Student: The surface this nanobody covers is a patch of helices, strands and loops on ABC-three component system middle component 6, from Lactobacillaceae.

The target sequence is MTRMRKMLLLDQNKTPQNTVYYLSAVIMGLLAHNDNLDYIELLERLEIQSKRDVNPIFFGLALNFLYLIDKIRLDERGNLHVS

The starting nanobody is QVQLVESGGGLVRPGGSLRLSCAASGSVSSFVNIGWYRQAPGKQRELVARIYKDGSTSYADSVKGRFTISRDNAKNAVYLQMNSLKPEDTAVYYCNALSTRGFPTVYWGQGTQVTVSS

Computed backbone of the complex, before any changes:
């Protein structure tokens, strides 16, 4: 069973809003000090700093939220920057 | 929706070769980047090789000179030629792509097992 299929049955004990809001704040802090990271590099740094696995669906939602409100951008190679 | 399907994995002896394929349901020339990650048991996922929209490539130091990534836009496929395989290359290999047609989206394949063993 792939990780994606199990993730579609999300843990109902956590609200996505709380997780996305928190992750968005941590992501902005990380990128303010270490921009030009790709998706996986950012996730790895986030997991190292928090000393735990990060739910990749909520991580993706946090990045998408920040992109939609123009707080982050992608360059032509797919690396992340603070806008 | 984009689907990525890997194939070509298998069991091979040290020094052997394999060619992995990643077939995409959309145009591979439209991806910002597409490439291969691998994950061995108990290890973190690592970038192996990536090809960018402009045709330039990037490789992990551990595979430079042994692996070659290529793209066939007509077949909507990306290939990883793996030569001089070593036991430490044993892992599940995942195709991965980034699209920015509309909303930025990261796609992953299901993975294909590569085992290098006597």
């Amino acid at each position: 069973m792939t990780r994606m299929r199990k993730m579609l049955l999300l843990d109902q004990n956590k609200t996505p809003q709380n997780t996305v809001y928190y992750l968005s704040a941590v992501i902005m802090g990380l990128l303010a000090h270490n921009d030009n990271l790709d998706y996986i590099e950012l996730l790895e740094r986030l997991e190292i700093q928090s000393k735990r696995d990060v739910n990749p669906i909520f991580f993706g939602l946090a990045l998408n939220f920040l992109y939609l409100i123009d707080k982050i951008r992608l360059d032509e190679r797919g690396n992340l920057h603070v806008s | 929706q984009v689907q990525l399907v890997e194939s070509g994995g298998g069991l091979v002896r040290p020094g052997g070769s394999l060619r992995l394929s990643c077939a995409a349901s959309g145009s591979v020339s439209s991806f910002v980047n597409i490439g291969w990650y691998r994950q061995a048991p108990g290890k973190q996922r690592e970038l192996v090789a990536r090809i960018y929209k402009d045709g330039s490539t990037s490789y992990a130091d551990s595979v430079k000179g042994r692996f070659t990534i290529s793209r066939d836009n007509a077949k909507n496929a990306v290939y990883l030629q793996m030569n001089s395989l070593k036991p430490e290359d044993t892992a599940v290999y995942y195709c991965n792509a980034l699209s920015t047609r509309g909303f930025p989206t990261v796609y992953w394949g299901q993975g294909t097992q590569v085992t290098v063993s006597s």

With residues numbered sequentially along each chain, not by an antibody scheme, what touches what?

Tutor: The binder's CDR1 and CDR2 gather around R77, in a target loop, and its R50 forms a salt bridge with target D38. Binder framework residues Y37 and W108 rest on target I40. CDR3 covers a largely nonpolar area that includes target Y39, Y67, L68 and L74. All structures here are predicted, and the binding outcomes are computed from their interfaces, not measured.

Student: The starting design is the incumbent, the best so far, which each trial modifies and is compared with. We begin with Y52I in CDR2, where the tyrosine lies against target R77. What happens?

Tutor: It is predicted to impair binding severely, and no reliable pose emerges. An aromatic face suits arginine's flat, charged end, and isoleucine probably cannot replace it.

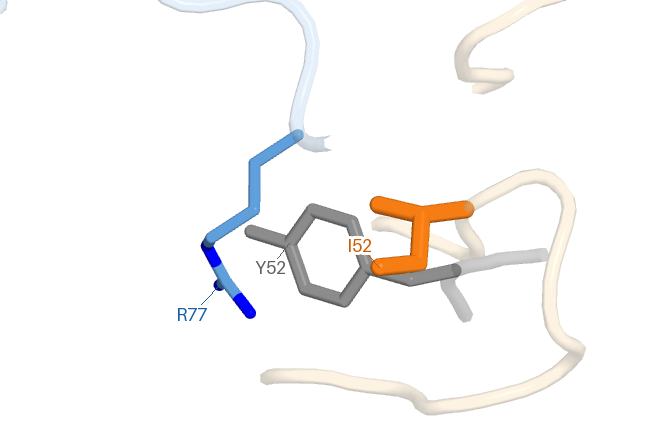
Y52I beside target R77, with the old side chain gray, the new one orange and the target blue, as in all the close-ups. Throughout, dashed lines are the polar contacts of just the one model drawn; the text goes by what most predictions agree on, which may be fewer bonds.

Student: Next is S56A+P104G. In CDR2, S56 hydrogen-bonds to target R77; in CDR3, P104 rests on target Y67 and L74.

Tutor: The pair is predicted to impair binding, and the binder's placement becomes uncertain. Alanine lacks the hydroxyl, while glycine gives up the ring and loosens the backbone. Either could be responsible.

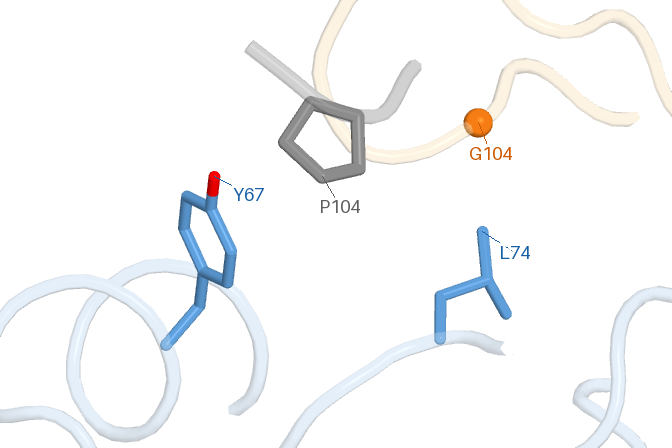
P104G with target Y67 and L74.

Student: What about F103R+V106E, both in CDR3? F103 contacts target N64 and L68, and V106 contacts target Y39.

Tutor: These are predicted to impair binding greatly, with no trustworthy pose. Putting charges where nonpolar groups meet the target may cost too much in lost water contacts, though we cannot separate the two changes.

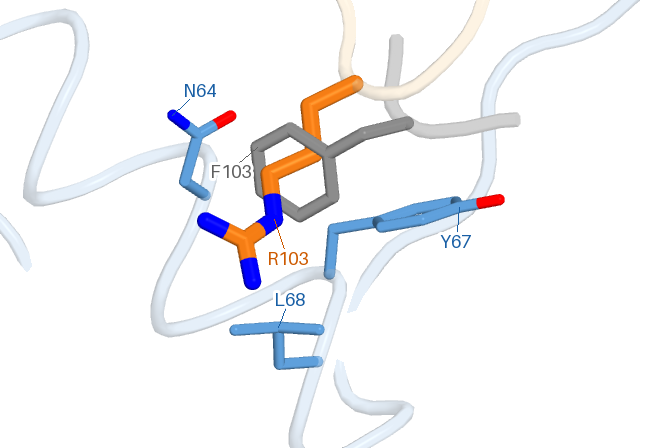
F103R with target N64, Y67 and L68.

Student: And V32A in CDR1, where the valine leans on target R77?

Tutor: That is predicted to impair binding. Alanine only grazes target E76, R77 and G78. Binder L98 and T100 gain contact with target L74, but apparently not enough to replace the valine's packing.

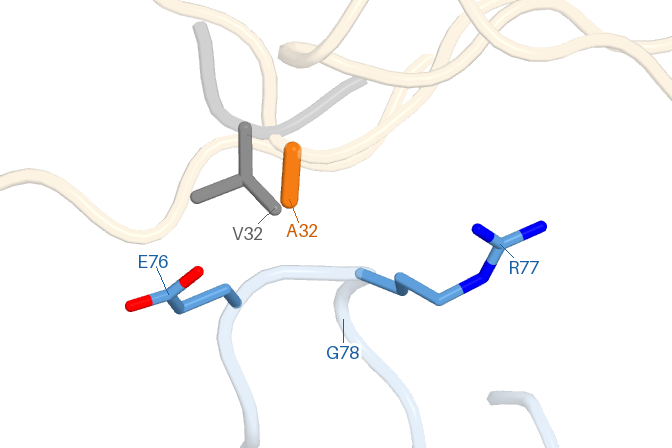
V32A with target E76, R77 and G78.

Student: L98A changes a CDR3 leucine that sits against target G78. How does it fare?

Tutor: It is predicted to impair binding sharply, and the complex cannot be modelled with confidence. Glycine has no side chain, so the binder must supply the bulk here, and alanine probably leaves a gap.

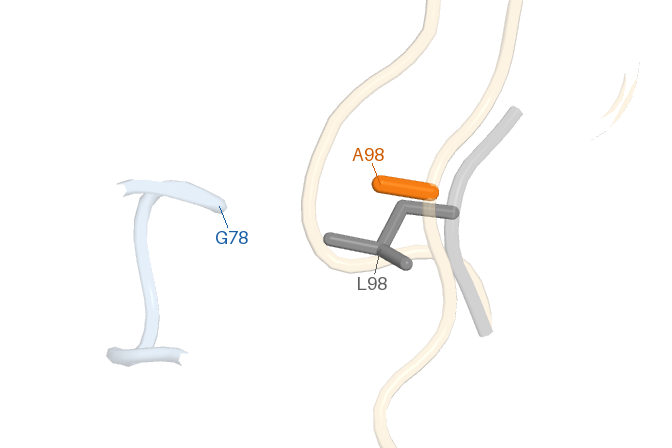
L98A with target G78.

Student: Now Y52T+T100S+P104N. Y52 lies on target R77, T100 in CDR3 brushes target L74, and P104 meets target Y67 and L74.

Tutor: Together they are predicted to impair binding heavily, again without a dependable pose. Losing the tyrosine could be enough, judging by Y52I, but a polar asparagine in place of proline may contribute.

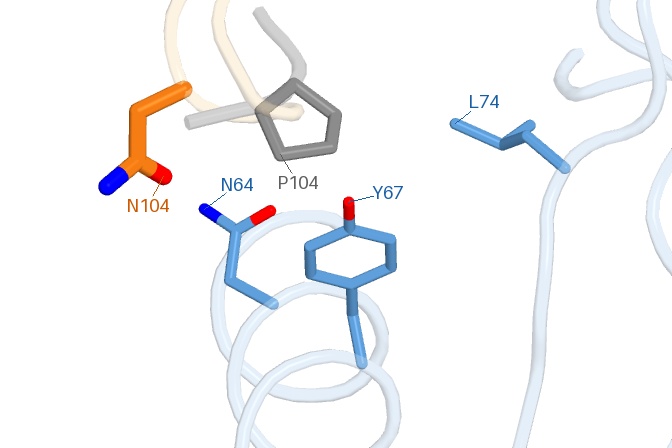
P104N with target N64, Y67 and L74, the variant laid onto the earlier design's pose.

Student: Take Y52R+S56V+F103L. The first two positions contact target R77, and F103 contacts target N64 and L68.

Tutor: The combination is predicted to impair binding, and the pose shifts. R52 forms a salt bridge with target D38 but sits near the like charge of R77, V56 makes no lasting contact, and L103 adds target Y67. CDR1 gains contacts with target D38, Y39 and G78, while the framework leaves I40 and binder L98 leaves G78. Those losses and the repulsion may outweigh the gains.

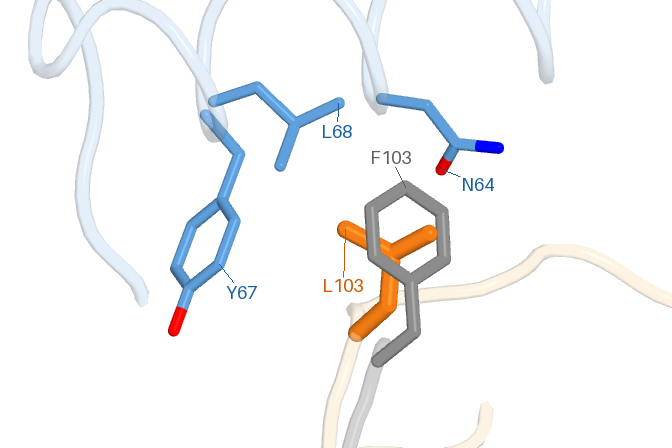
F103L with target N64, Y67 and L68.

Student: How about S56K+P104H, replacing the serine bonded to target R77 and the proline on target Y67 and L74?

Tutor: This trial is predicted to impair binding by a wide margin, and the pose is unresolved. Lysine could repel R77, and histidine may fit poorly where proline sat. Neither is tested alone.

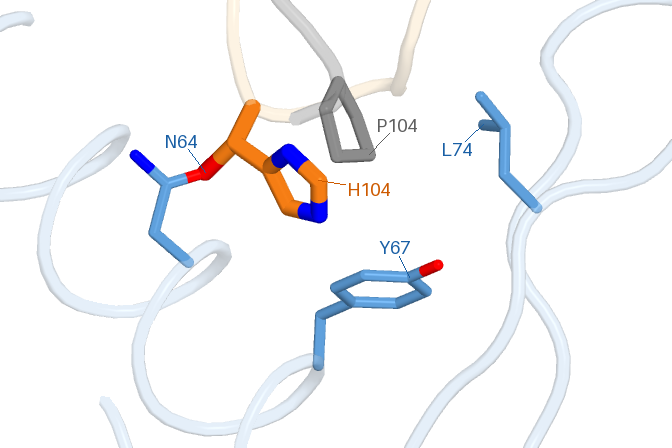
P104H with target N64, Y67 and L74.

Student: In CDR1, N33 hydrogen-bonds to the backbone of target R77. What does N33W do?

Tutor: It is predicted to improve binding, and the variant becomes the incumbent. Tryptophan gives up that bond and settles against target I40, which the framework also covers. Burying more of this nonpolar side chain seems worth more than the hydrogen bond.

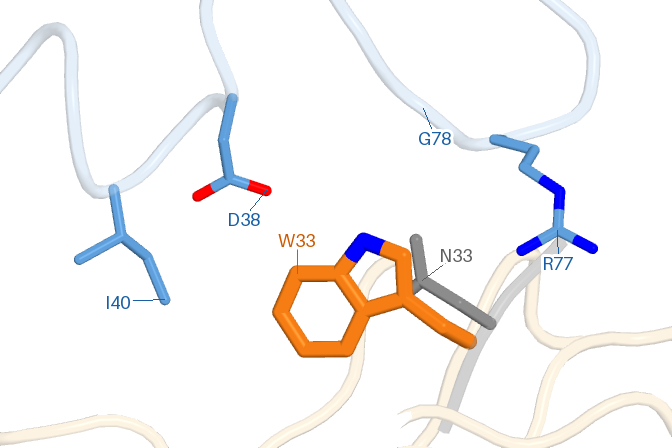
N33W with target D38, I40, R77 and G78.

Student: Then comes G102V+F103L in CDR3. G102 has no persistent target contact, and F103 lies on target N64 and L68.

Tutor: The pair is predicted to improve binding, so both join N33W in the incumbent. L103 keeps those contacts and adds target Y67, while V102 still makes no stable contact. Leucine may fit the helix well, or valine may restrain the loop; the credit cannot be assigned.

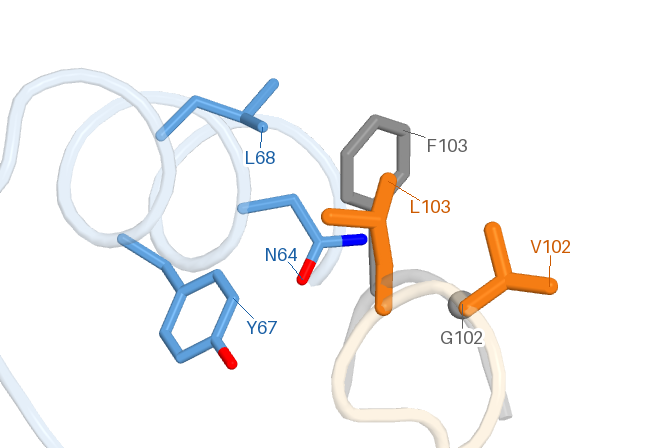
G102V+F103L with target N64, Y67 and L68.

Student: What of L98N, at the leucine against target G78?

Tutor: It is predicted to impair binding strongly. Asparagine only skims target L74 and G78, and binder L103 loses target Y67. The amide is close to leucine in size, so its polarity is a likely problem.

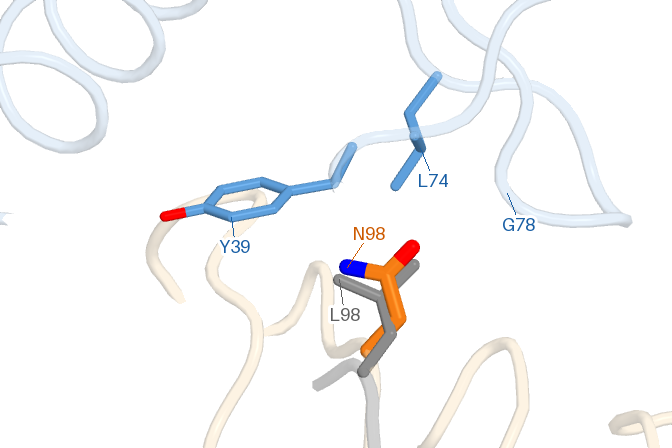
L98N with target Y39, L74 and G78.

Student: Consider V32Y+L98I+L103H. V32 touches target R77, L98 touches G78, and L103 touches N64, Y67 and L68.

Tutor: The set is predicted to impair binding drastically, leaving no credible pose. Tyrosine might crowd the target loop, isoleucine branches closer to the backbone than leucine, and histidine is more polar. Any of these could matter.

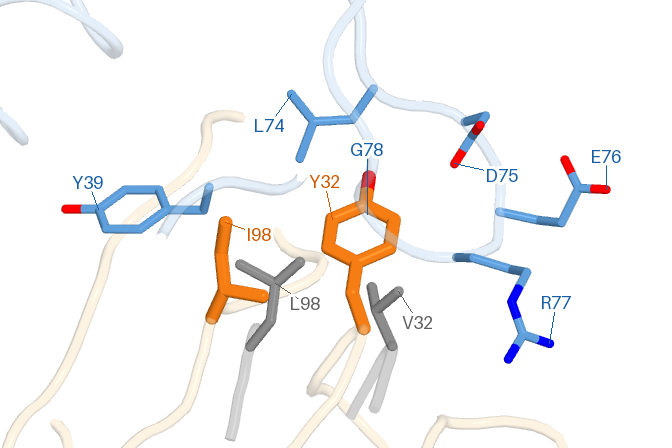
V32Y and L98I with target Y39, L74, D75, E76, R77 and G78.

Student: And N96H+L98F in CDR3? N96 just reaches target I40, and L98 rests on target G78.

Tutor: They are predicted to impair binding substantially. H96 remains marginal at I40, while F98 contacts target Y39, L74 and G78. That broader contact doesn't explain the result. Either ring might strain the loop.

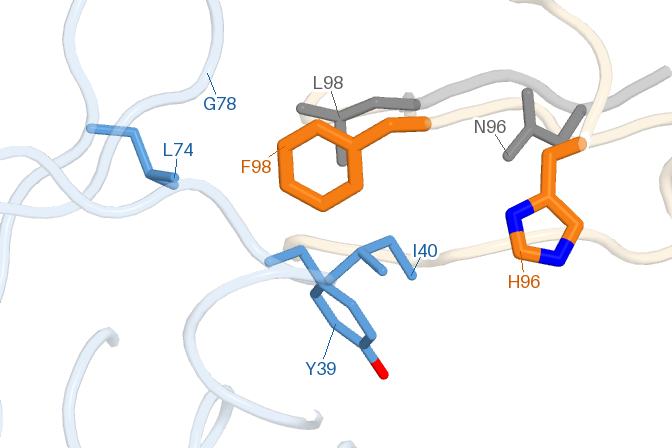
N96H+L98F with target Y39, I40, L74 and G78.

Student: S56E replaces the serine that hydrogen-bonds to target R77. What is the outcome?

Tutor: It is predicted to leave binding about the same, so the incumbent keeps serine. Glutamate forms a salt bridge with R77, but the cost of shedding water and ordering a longer side chain may cancel the benefit.

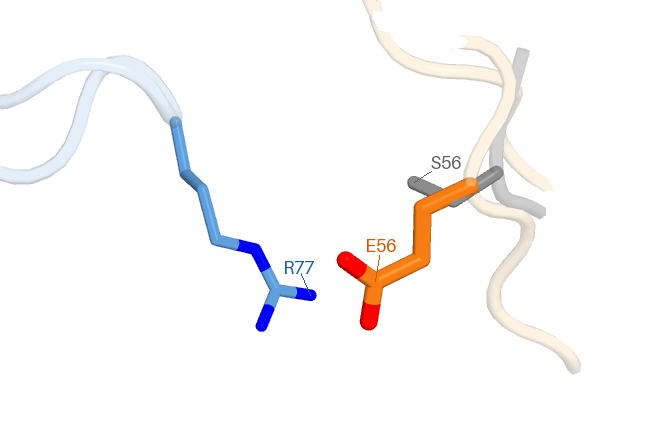
S56E with target R77.

Student: What about P104I, where the proline lies on target Y67 and L74?

Tutor: This change is predicted to improve binding and is carried forward. Isoleucine keeps both contacts, reaches target Y39 and L63, and makes a backbone hydrogen bond to N64. Binder T100 gains target L74, though L103 loses Y67. Isoleucine probably fills this nonpolar area more fully, and unlike proline it has a backbone NH to offer.

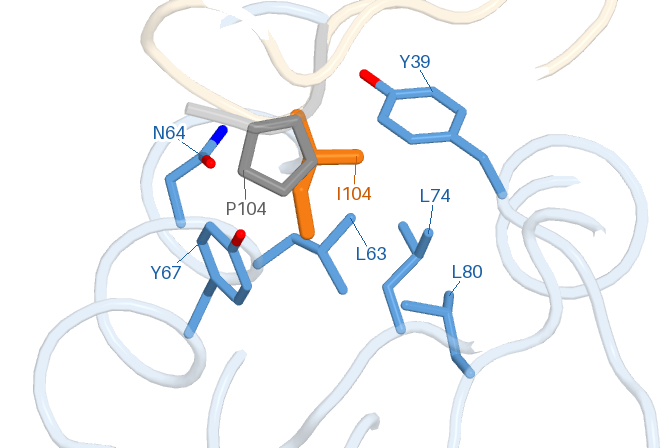
P104I with target Y39, L63, N64, Y67, L74 and L80.

Student: In this incumbent, L98 only lightly touches target L74 and G78. How does L98H do?

Tutor: It is predicted to impair binding markedly. Histidine touches the same residues just as lightly, so the contacts don't explain it. Together with L98A and L98N, this suggests that leucine's shape and nonpolar character matter, perhaps also in supporting CDR3.

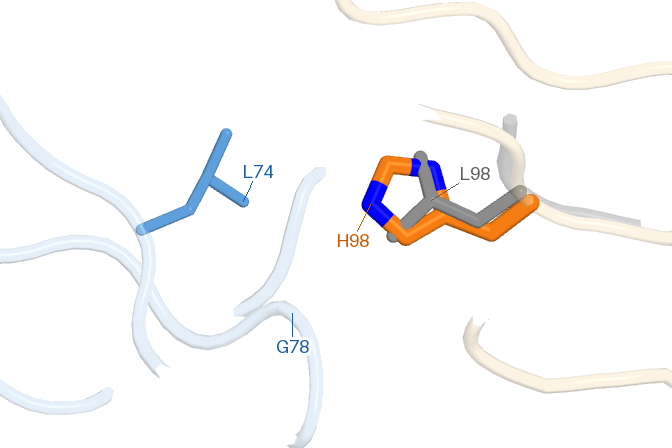
L98H with target L74 and G78.

Student: Now R101G+L103F+V106P, all in CDR3. R101 has no consistent target contact, L103 meets target N64 and L68, and V106 meets Y39.

Tutor: The trio is predicted to improve binding and enters the incumbent. G101 makes a backbone hydrogen bond to target Y67, F103 and P106 keep their predecessors' contacts, and binder L98 now nestles against target Y39 and L74. Glycine's freedom and proline's rigidity may seat the loop better, but no single change can claim the gain.

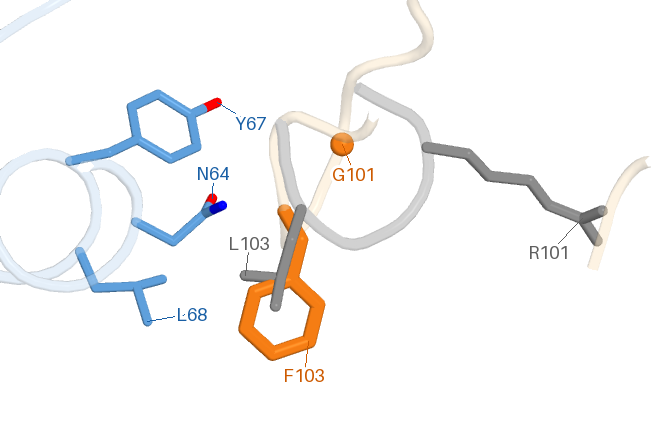
R101G and L103F with target N64, Y67 and L68.

Student: And I104T? The isoleucine contacts target Y39, L63, Y67 and L74, and its backbone bonds to N64.

Tutor: It is predicted to impair binding severely. The pose shifts, and threonine merely brushes target Y39. Binder T105 picks up Y39, but L98 loses Y39 and L74, and F103 loses L68. Threonine branches like isoleucine but is smaller and polar, so it probably cannot anchor the loop.

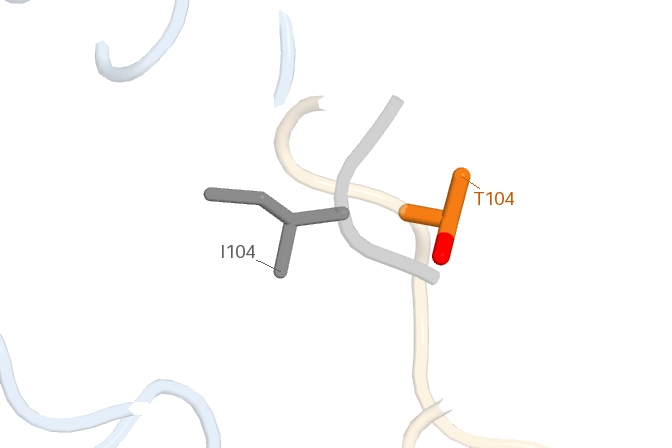
I104T with the old binder laid onto the new pose and no target residue near enough to draw.

Student: Which design is best overall?

Tutor: The one with N33W+R101G+G102V+P104I+V106P, and position 103 back at phenylalanine. It is predicted to bind far better than the start, with a confidently modelled interface.

Its sequence is QVQLVESGGGLVRPGGSLRLSCAASGSVSSFVWIGWYRQAPGKQRELVARIYKDGSTSYADSVKGRFTISRDNAKNAVYLQMNSLKPEDTAVYYCNALSTGVFITPYWGQGTQVTVSS

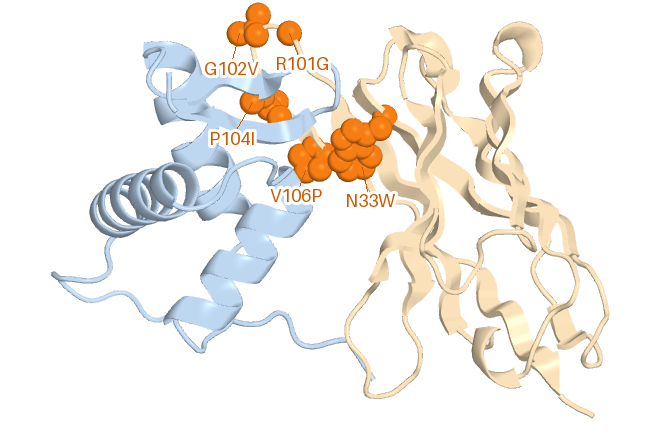
The whole final complex, with the target pale blue, the binder pale orange and side chains that differ from the start as orange spheres.

Student: So what does this target want from a binder?

Tutor: The predictions favor nonpolar coverage by CDR3. They want isoleucine at binder position 104, against target Y39, L63, Y67 and L74, and leucine at 98, beside Y39 and L74. Phenylalanine and leucine both serve at 103, over target N64 and L68. Binder G101 and T100 add hydrogen bonds to target Y67, and P106 rests on Y39, though their individual worth is unknown.

Around target I40, they favor a large nonpolar side chain, tryptophan at binder position 33, alongside framework Y37 and W108. Around target R77, they favor binder V32, the aromatic Y52 and a polar partner at 56, either serine or glutamate. Binder R50 pairs with target D38, but is never varied.

They argue against shrinking V32, replacing Y52 or L98, and putting a small polar residue at 104. Less certainly, since the evidence comes from combined changes, they disfavor positive charge near target R77 and charges at binder positions 103 and 106.